Engineer: The target is a DOMON domain-containing protein from leotiomyceta.

Target sequence: MHWSVWPCLSAFLLRGVVAANERVIQDPDTKLSFFSTYQPYKLENNKGITFRFAVPDAASSTGFDTVVQMVIPNEVGWAGLGWGGGMAQNPLLVVFRNSNNQGVLASSRWANGHVTPNTYTGATYTVYKAGTKINSTHWQVTAKCTGCTSWTSSGKKTVINPKGNNRFGWAYSLKKPTNPNSATSAIPIHDLGQYFEIDVGKGVNKDFTTLVGKLQ

Starting minibinder: MSIKEQIKIVKKIKEILQKILEKLEKSGKAPKSVIKALEKTILALQMILNSLLTKANPGNHFAMYSKEDQ

The predicted pose of the binder on its target:
Amino acid sequence: MHWSVWPCLSAFLLRGVVAANERVIQDPDTKLSFFSTYQPYKLENNKGITFRFAVPDAASSTGFDTVVQMVIPNEVGWAGLGWGGGMAQNPLLVVFRNSNNQGVLASSRWANGHVTPNTYTGATYTVYKAGTKINSTHWQVTAKCTGCTSWTSSGKKTVINPKGNNRFGWAYSLKKPTNPNSATSAIPIHDLGQYFEIDVGKGVNKDFTTLVGKLQ
Amino acid sequence: MSIKEQIKIVKKIKEILQKILEKLEKSGKAPKSVIKALEKTILALQMILNSLLTKANPGNHFAMYSKEDQ
């Protein structure tokens, strides 16, 4: 039993030293450069979720594709990312392992209020085998999103700033979805919902399209 | 002191400590115990910052994945 394993915040294969809260990483699985932030939910070792963003160098101010990577402790049943910082009126990413813990699902959601969020077709996630893995302490997902970085709510278009600071919402639950084999599964209420801010532009990739085009 | 002012102060302290940590790591001369203590302090400040941000925006946090909310 090694629940008190040293924080392994950076890549899945890096253990021991607590990583810096924010930093650029070079991911050997995807060859992408990510800007990485670690969000602790408790002060104990390995009680936090890592969020990573890779963006294209020519990212448009009207919207762009991005690759998101999340590194999540095995005790977490589902984790979420709110692209606009809120629960409602912005794209939501929900990730969880399937029932046999051999794969990870990425679910595109949207909520119009404090209700169970529905499937959102304005954003599409492609989960890559490269950088998606599960070991004895953590699970990790790597996914491209198309449509996550711009959305319309109440007639107003919002776009993620590809070259500066953005506020994101994040959440987790220790409970698994009701049906973890379904991307549309009901999910239990989170144990914690908070914000973080990060300059996603520090995860810029000059060769983004070429590198992402090679991913499996 | 207001929550907004507390957020600004915590952000600034965290930024300063992060820069110090980066310099110490690049130097390669700092003891591992000093590095670990600084990293733990930065994580504690991050948790404080997250709590303050939630207090400042209680209705906007990511909070609705429950069937009981129907």
């Amino acid at each position: 039993m090694h629940w008190s394993v040293w924080p392994c915040l950076s890549a899945f294969l890096l253990r021991g030293v607590v990583a810096a809260n924010e930093r650029v990483i070079q991911d050997p699985d995807t060859k992408l450069s990510f800007f990485s932030t670690y969000q602790p939910y408790k002060l104990e070792n390995n009680k936090g979720i890592t969020f990573r963003f890779a963006v294209p160098d020519a990212a448009s101010s009207t919207g762009f594709d991005t690759v998101v990577q999340m590194v999540i402790p095995n005790e977490v049943g589902w984790a979420g990312l709110g692209w606009g910082g809120g629960m409602a009126q912005n794209p939501l990413l929900v990730v969880f392992r399937n029932s046999n813990n051999q794969g990870v699902l990425a679910s595109s959601r949207w909520a119009n209020g404090h209700v169970t969020p529905n499937t959102y077709t304005g954003a599409t996630y492609t989960v890559y085998k490269a950088g998606t893995k599960i070991n004895s302490t953590h699970w990790q997902v790597t996914a491209k999103c198309t449509g996550c970085t711009s959305w319309t709510s109440s007639g107003k278009k919002t776009v993620i700033n590809p070259k500066g600071n953005n506020r994101f919402g994040w959440a987790y639950s220790l409970k698994k979805p009701t049906n973890p084999n379904s991307a549309t599964s009901a999910i239990p209420i989170h144990d914690l919902g908070q914000y973080f801010e990060i300059d996603v532009g520090k995860g810029v990739n000059k060769d983004f399209t070429t590198l992402v085009g090679k991913l499996q | 002191m207001s929550i907004k002012e507390q957020i600004k102060i915590v952000k600034k302290i965290k930024e300063i400590l992060q820069k110090i940590l980066e310099k110490l790591e690049k130097s390669g001369k700092a003891p591992k115990s000093v590095i670990k203590a600084l990293e733990k302090t930065i994580l504690a400040l991050q948790m404080i910052l997250n709590s303050l941000l939630t207090k400042a925006n209680p209705g906007n946090h990511f909070a609705m994945y429950s069937k009981e909310d129907q």

Analyst: Every structure and outcome here comes from computation, with no binding measured.

Engineer: What does Lys14Ser+Tyr65Ile do to the binder?

Analyst: It ranks worse and is dropped. Lys14, in the binder's first helix, hydrogen-bonds to target Asn21, and Tyr65, in its tail loop, rests against target Met87. The mutant has no reliable placement, so neither new side chain can be assessed.

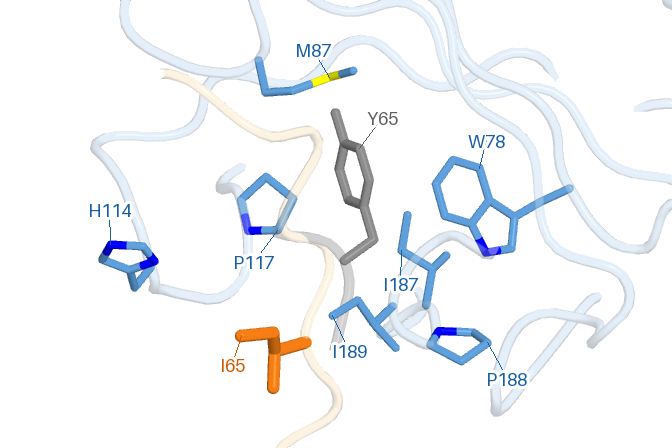
Tyr65Ile near target Met87 and His114, with the old side chain gray, the new one orange and target residues blue. Dashes in these pictures mark polar contacts in a single prediction; some don't hold up in repeat predictions, and the text doesn't count them.

Engineer: And Asn60Asp+His61Asn, in the tail?

Analyst: The ranking is essentially unchanged, so we keep the starting design. Asp60 gains a salt bridge to target Arg167 and packing on target Tyr195, but loses the backbone hydrogen bond to target Met87. Asn61 gives up the histidine's packing on Tyr195. Gains and losses may cancel.

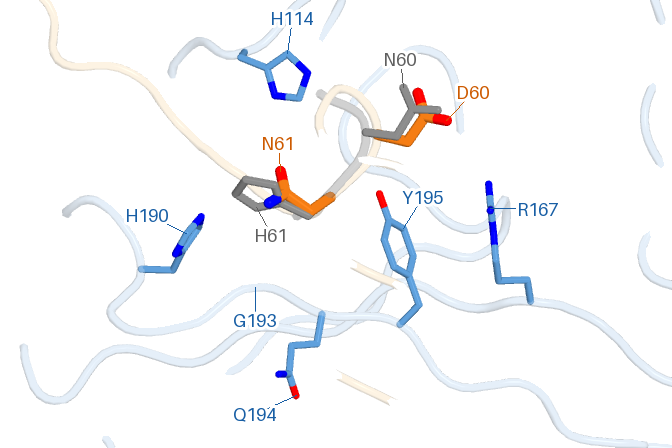
Asn60Asp+His61Asn beside target Arg167, Gln194 and Tyr195.

Engineer: What about Glu68Tyr?

Analyst: It ranks about the same and isn't kept. Neither side chain makes lasting contact with the target from this spot near the binder's end.

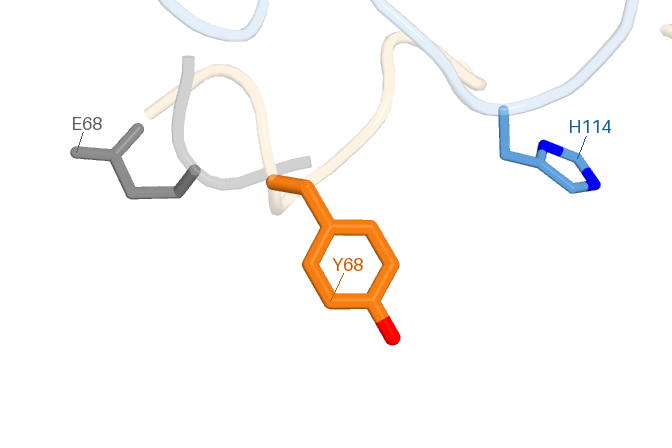
Glu68Tyr with target His114.

Engineer: How does Met64Tyr fare?

Analyst: The calculation is indifferent, and the working design stands. In the tail, methionine touches target Met87 and Val115. Tyrosine also reaches target residues including Trp78, Pro188 and His190, and hydrogen-bonds to the backbone of target Ile187. Broader contact alone evidently needn't improve a design.

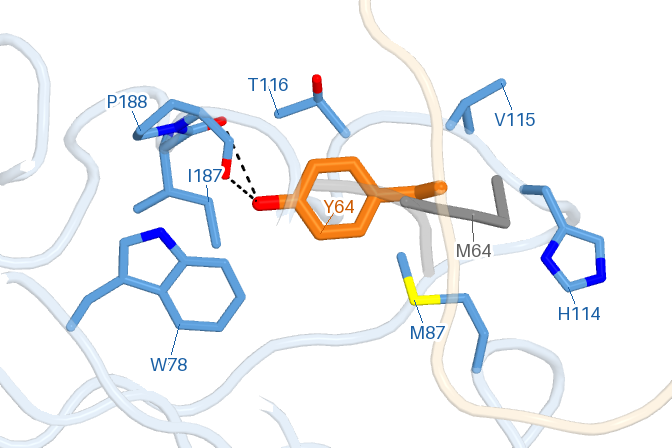
Met64Tyr among target Trp78, Met87, Val115 and Ile187.

Engineer: Now His61Val+Phe62Trp+Met64Tyr?

Analyst: This is predicted to bind better and becomes the working design. Binder Phe62 fills a largely hydrophobic pocket lined by target Trp78, Gly80, Leu81, Met87, Leu92 and Ala171. The larger tryptophan stays there, adding packing on target Val94 and His190 while leaving target Gly82 and Gly169. Val61 packs against target Gln194 as well as Tyr195, and Tyr64 lies on target Val115 and Ile189. Met64Tyr was neutral alone, which points to the other mutations or the combination.

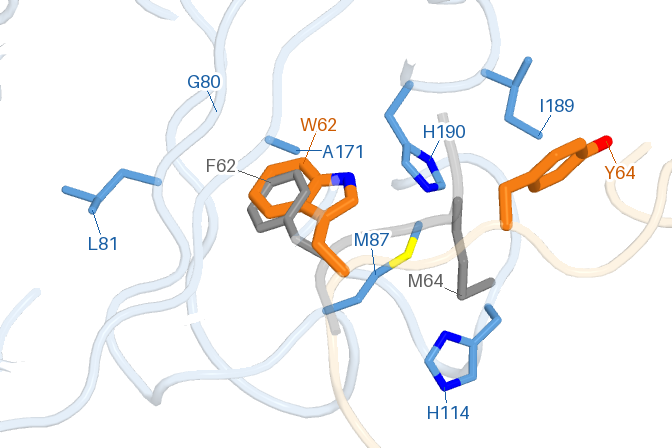
Phe62Trp and Met64Tyr with target Gly80, Met87, Ala171, Ile189 and His190.

Engineer: What happens with Trp62Phe+Asp69Glu?

Analyst: The pair is disfavored by the calculation, so it goes no further. Phenylalanine loses contact with target Trp78, Val94 and His190, including the backbone hydrogen bond to that histidine. Glu69 loses the hydrogen bonds that Asp69 makes with target Thr116. The pocket may prefer the larger ring, but either mutation could be responsible.

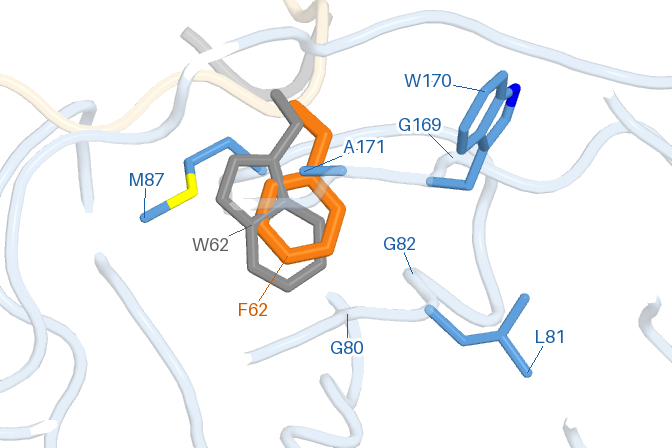
Trp62Phe amid target Gly80, Leu81, Met87, Trp170 and Ala171.

Engineer: And Val61Ile+Ala63Leu?

Analyst: That is expected to reduce affinity, and we set it aside. Both tail positions keep their backbone hydrogen bonds, but Ile61 no longer packs on target Gln194, and Leu63 adds no contact. The extra bulk seems to offer nothing on either side of binder Trp62.

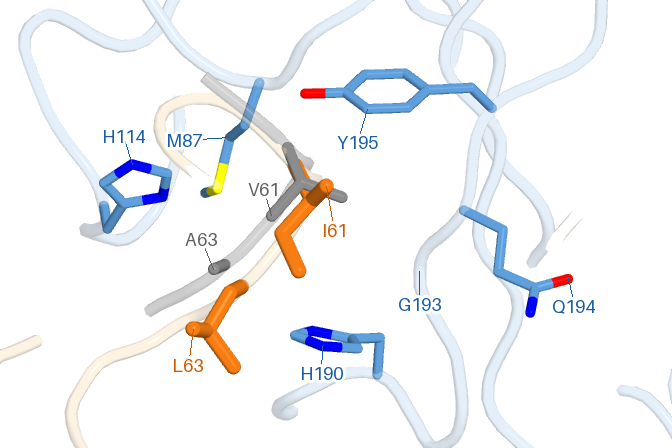
Val61Ile+Ala63Leu near target His114, His190, Gln194 and Tyr195.

Engineer: What about Val61His alone?

Analyst: It ranks worse, so valine stays. Histidine adds a hydrogen bond to the backbone of target Gly193 but, like isoleucine, loses the packing on target Gln194. This isolates a contribution from Val61, whose compact, branched shape probably fits this target strand better.

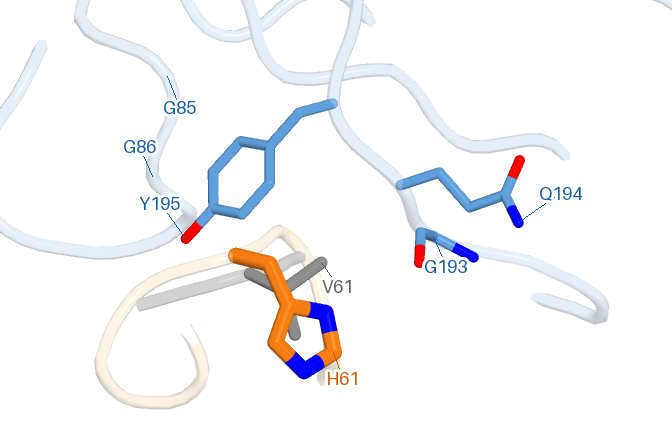
Val61His beside target Gly193, Gln194 and Tyr195.

Engineer: How about Lys40Met+Asn50Thr, in the second helix?

Analyst: The calculation strongly disfavors it, and it is discarded. In the working design, Lys40 leans on target Leu43, while Asn50 hydrogen-bonds to target Gln39 and packs on target Gln194. The shorter threonine might not reach Gln39, but the mutant's position is too uncertain to tell which change matters.

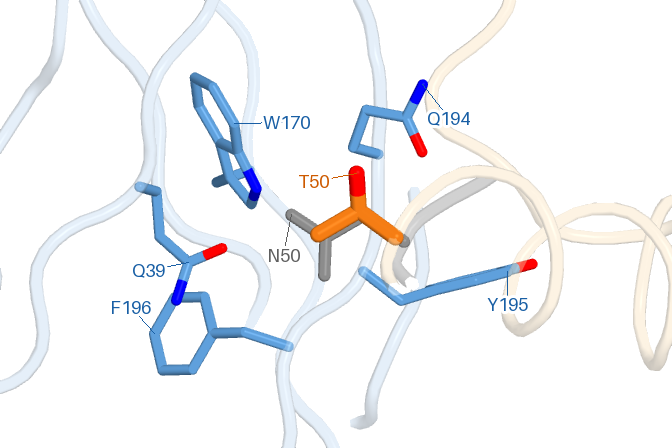
Asn50Thr with target Gln39, Gln194 and Tyr195.

Engineer: What does Asn57Asp do?

Analyst: It is expected to enhance affinity and is carried forward. At the start of the tail, aspartate retains the backbone hydrogen bond to target Tyr195, packs against that residue and forms a salt bridge with target Arg167. Adding a negative charge beside the arginine, with little change in shape, plausibly explains the gain.

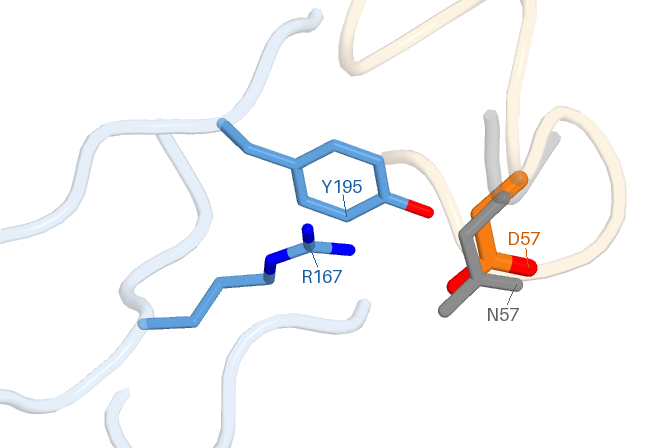
Asn57Asp next to target Arg167 and Tyr195.

Engineer: And Lys14Ala+Ala63Asp?

Analyst: This ranks far worse and is left behind. Alanine removes Lys14's hydrogen bond to target Asn21 and its salt bridge to target Glu22. At binder position 63, the backbone hydrogen bond switches from target His114 to His190. The binder shifts, and its Trp62 loses target Val94. Either the lost lysine or a charge beside the pocket could be the cause.

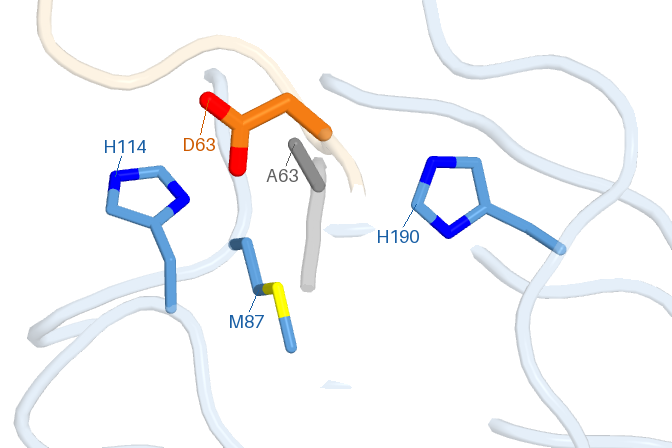
Ala63Asp near target Met87, His114 and His190.

Engineer: What comes of Leu53Phe+Gly59Pro?

Analyst: It is predicted to bind much worse, so the working design stays. Phe53, in the second helix, extends from target Tyr195 to Glu197. Pro59 loses glycine's backbone hydrogen bond to target His114, and binder residues 60 and 61 lose theirs to target Met87 and Tyr195. Proline restricts the backbone and has no amide hydrogen, so it may distort the tail.

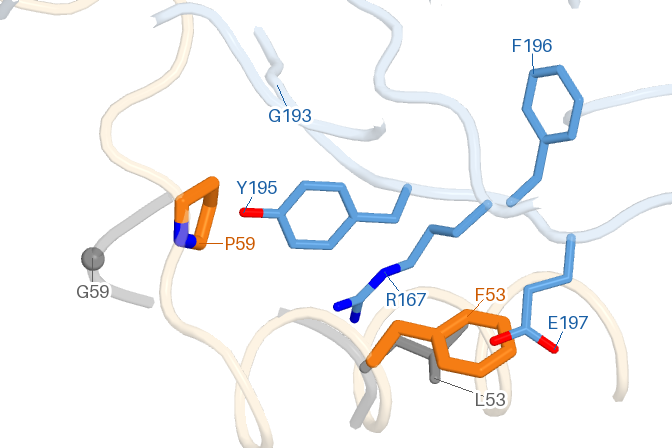
Leu53Phe+Gly59Pro with target Arg167, Gly193, Tyr195 and Glu197.

Engineer: How does Tyr64Phe+Tyr65Leu compare?

Analyst: It comes out about level and isn't adopted. Phe64 keeps the packing on target Met87, Val115 and Ile189 and spreads to target Trp78, Ile187 and Pro188, so the hydroxyl looks dispensable. Leu65 loses a backbone hydrogen bond to target His114 and only grazes the surface.

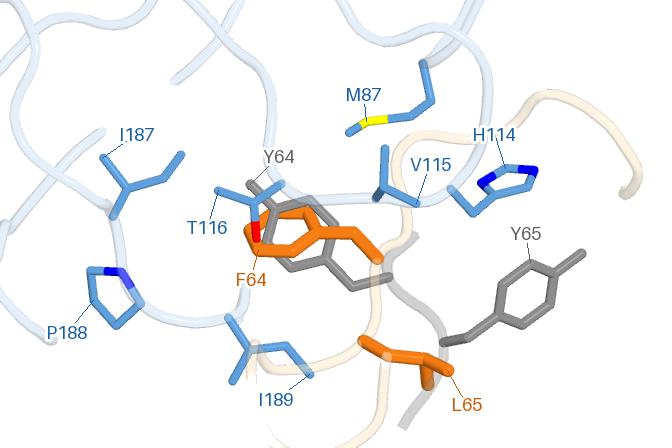
Tyr64Phe+Tyr65Leu among target Met87, His114, Val115 and Ile189.

Engineer: And Leu53Phe by itself?

Analyst: It ranks worse, and leucine remains. The ring adds contact with target Phe196 and Glu197, but binder Gln18 loses its packing on target Ala20, and binder Met47 loses target Tyr41. Its bulk may nudge the helices out of place. The setback is smaller than with Gly59Pro included, suggesting that the proline does harm of its own.

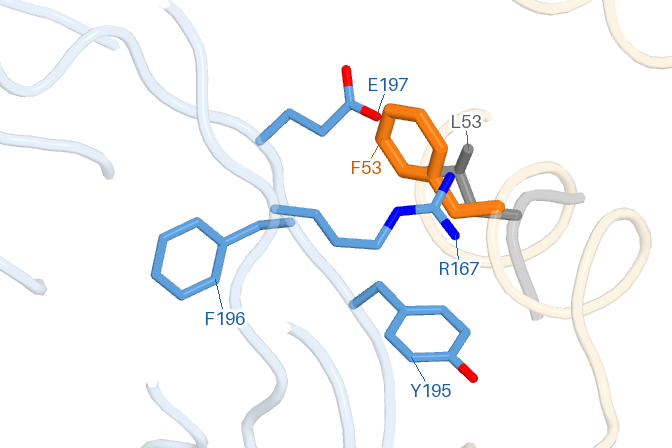
Leu53Phe against target Tyr195, Phe196 and Glu197.

Engineer: What about Gln18Leu+Glu68Tyr?

Analyst: The calculation favors this pair, and both join the working design. In the first helix, Gln18 touches target Ala20 and hydrogen-bonds to target Asn21; leucine packs against Asn21 instead. Binder Gln46 also gains packing on target Gln39. Tyr68 still has no stable contact and was neutral earlier, so Leu18 is the likelier contributor, though it isn't tested alone.

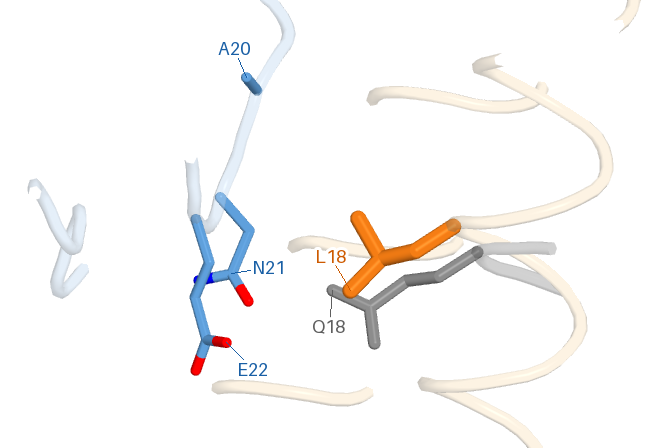
Gln18Leu beside target Ala20, Asn21 and Glu22.

Engineer: And Glu25Asp+Ala56Glu?

Analyst: It ranks better, and both are kept. In the first helix, Glu25 only brushes target Arg23, whereas Asp25 packs on target Val18. At the end of the second helix, Ala56 has no consistent partner, but glutamate reaches target Arg167, taking over the salt bridge from binder Asp57. Binder Leu18 also gains target Ala20, and binder Leu53 gains target Phe196. The longer acid may meet the arginine more comfortably, but the two mutations' effects can't be separated.

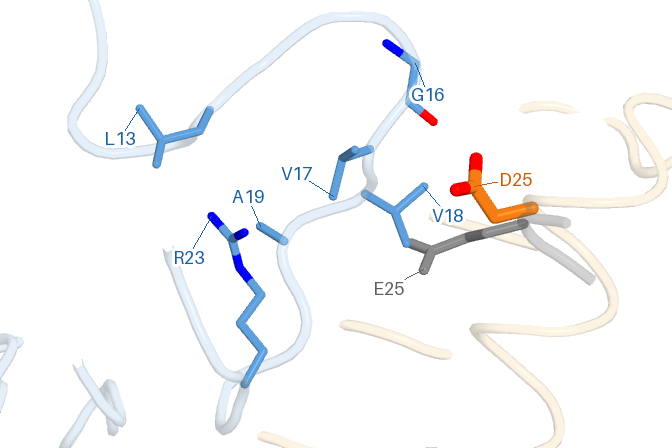
Glu25Asp near target Val18, Ala19 and Arg23.

Engineer: Which design is best overall?

Analyst: The one from that step, carrying Gln18Leu+Glu25Asp+Ala56Glu+Asn57Asp+His61Val+Phe62Trp+Met64Tyr+Glu68Tyr. It ranks far above the start, and its interface is predicted with confidence.

Final minibinder: MSIKEQIKIVKKIKEILLKILEKLDKSGKAPKSVIKALEKTILALQMILNSLLTKEDPGNVWAYYSKYDQ

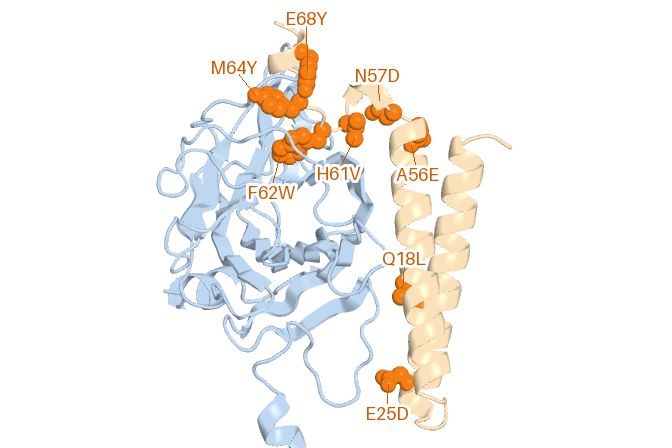
The whole final complex, with the target pale blue, the binder pale orange and side chains that differ from the start as orange spheres.

Engineer: So what does this target want from a binder?

Analyst: The predictions favor a tail that sets a large aromatic, here Trp62, into the pocket around target Trp78, Met87 and Leu92. They favor compact Val61 against target Gln194 and Tyr195, and an acid at binder position 56 or 57 facing target Arg167. Small residues at binder positions 59 and 63 accompany backbone hydrogen bonds to target His114, while position 64 accepts several large hydrophobic side chains.

Along the helices, the best-ranked design pairs binder Lys11 and Lys14 with target Glu197 and Glu22, and offers the amides of Gln46 and Asn50 to target Gln39. Binder Leu18 packs on target Ala20, binder Leu43 and Met47 on target Pro40, and binder Leu53 on target Tyr195.

The calculation disfavors phenylalanine at binder position 53 and histidine at 61. It also argues against proline at 59, enlarging Ala63, or replacing Lys14, Lys40 or Asn50, though those changes appear only in pairs and their individual costs remain uncertain.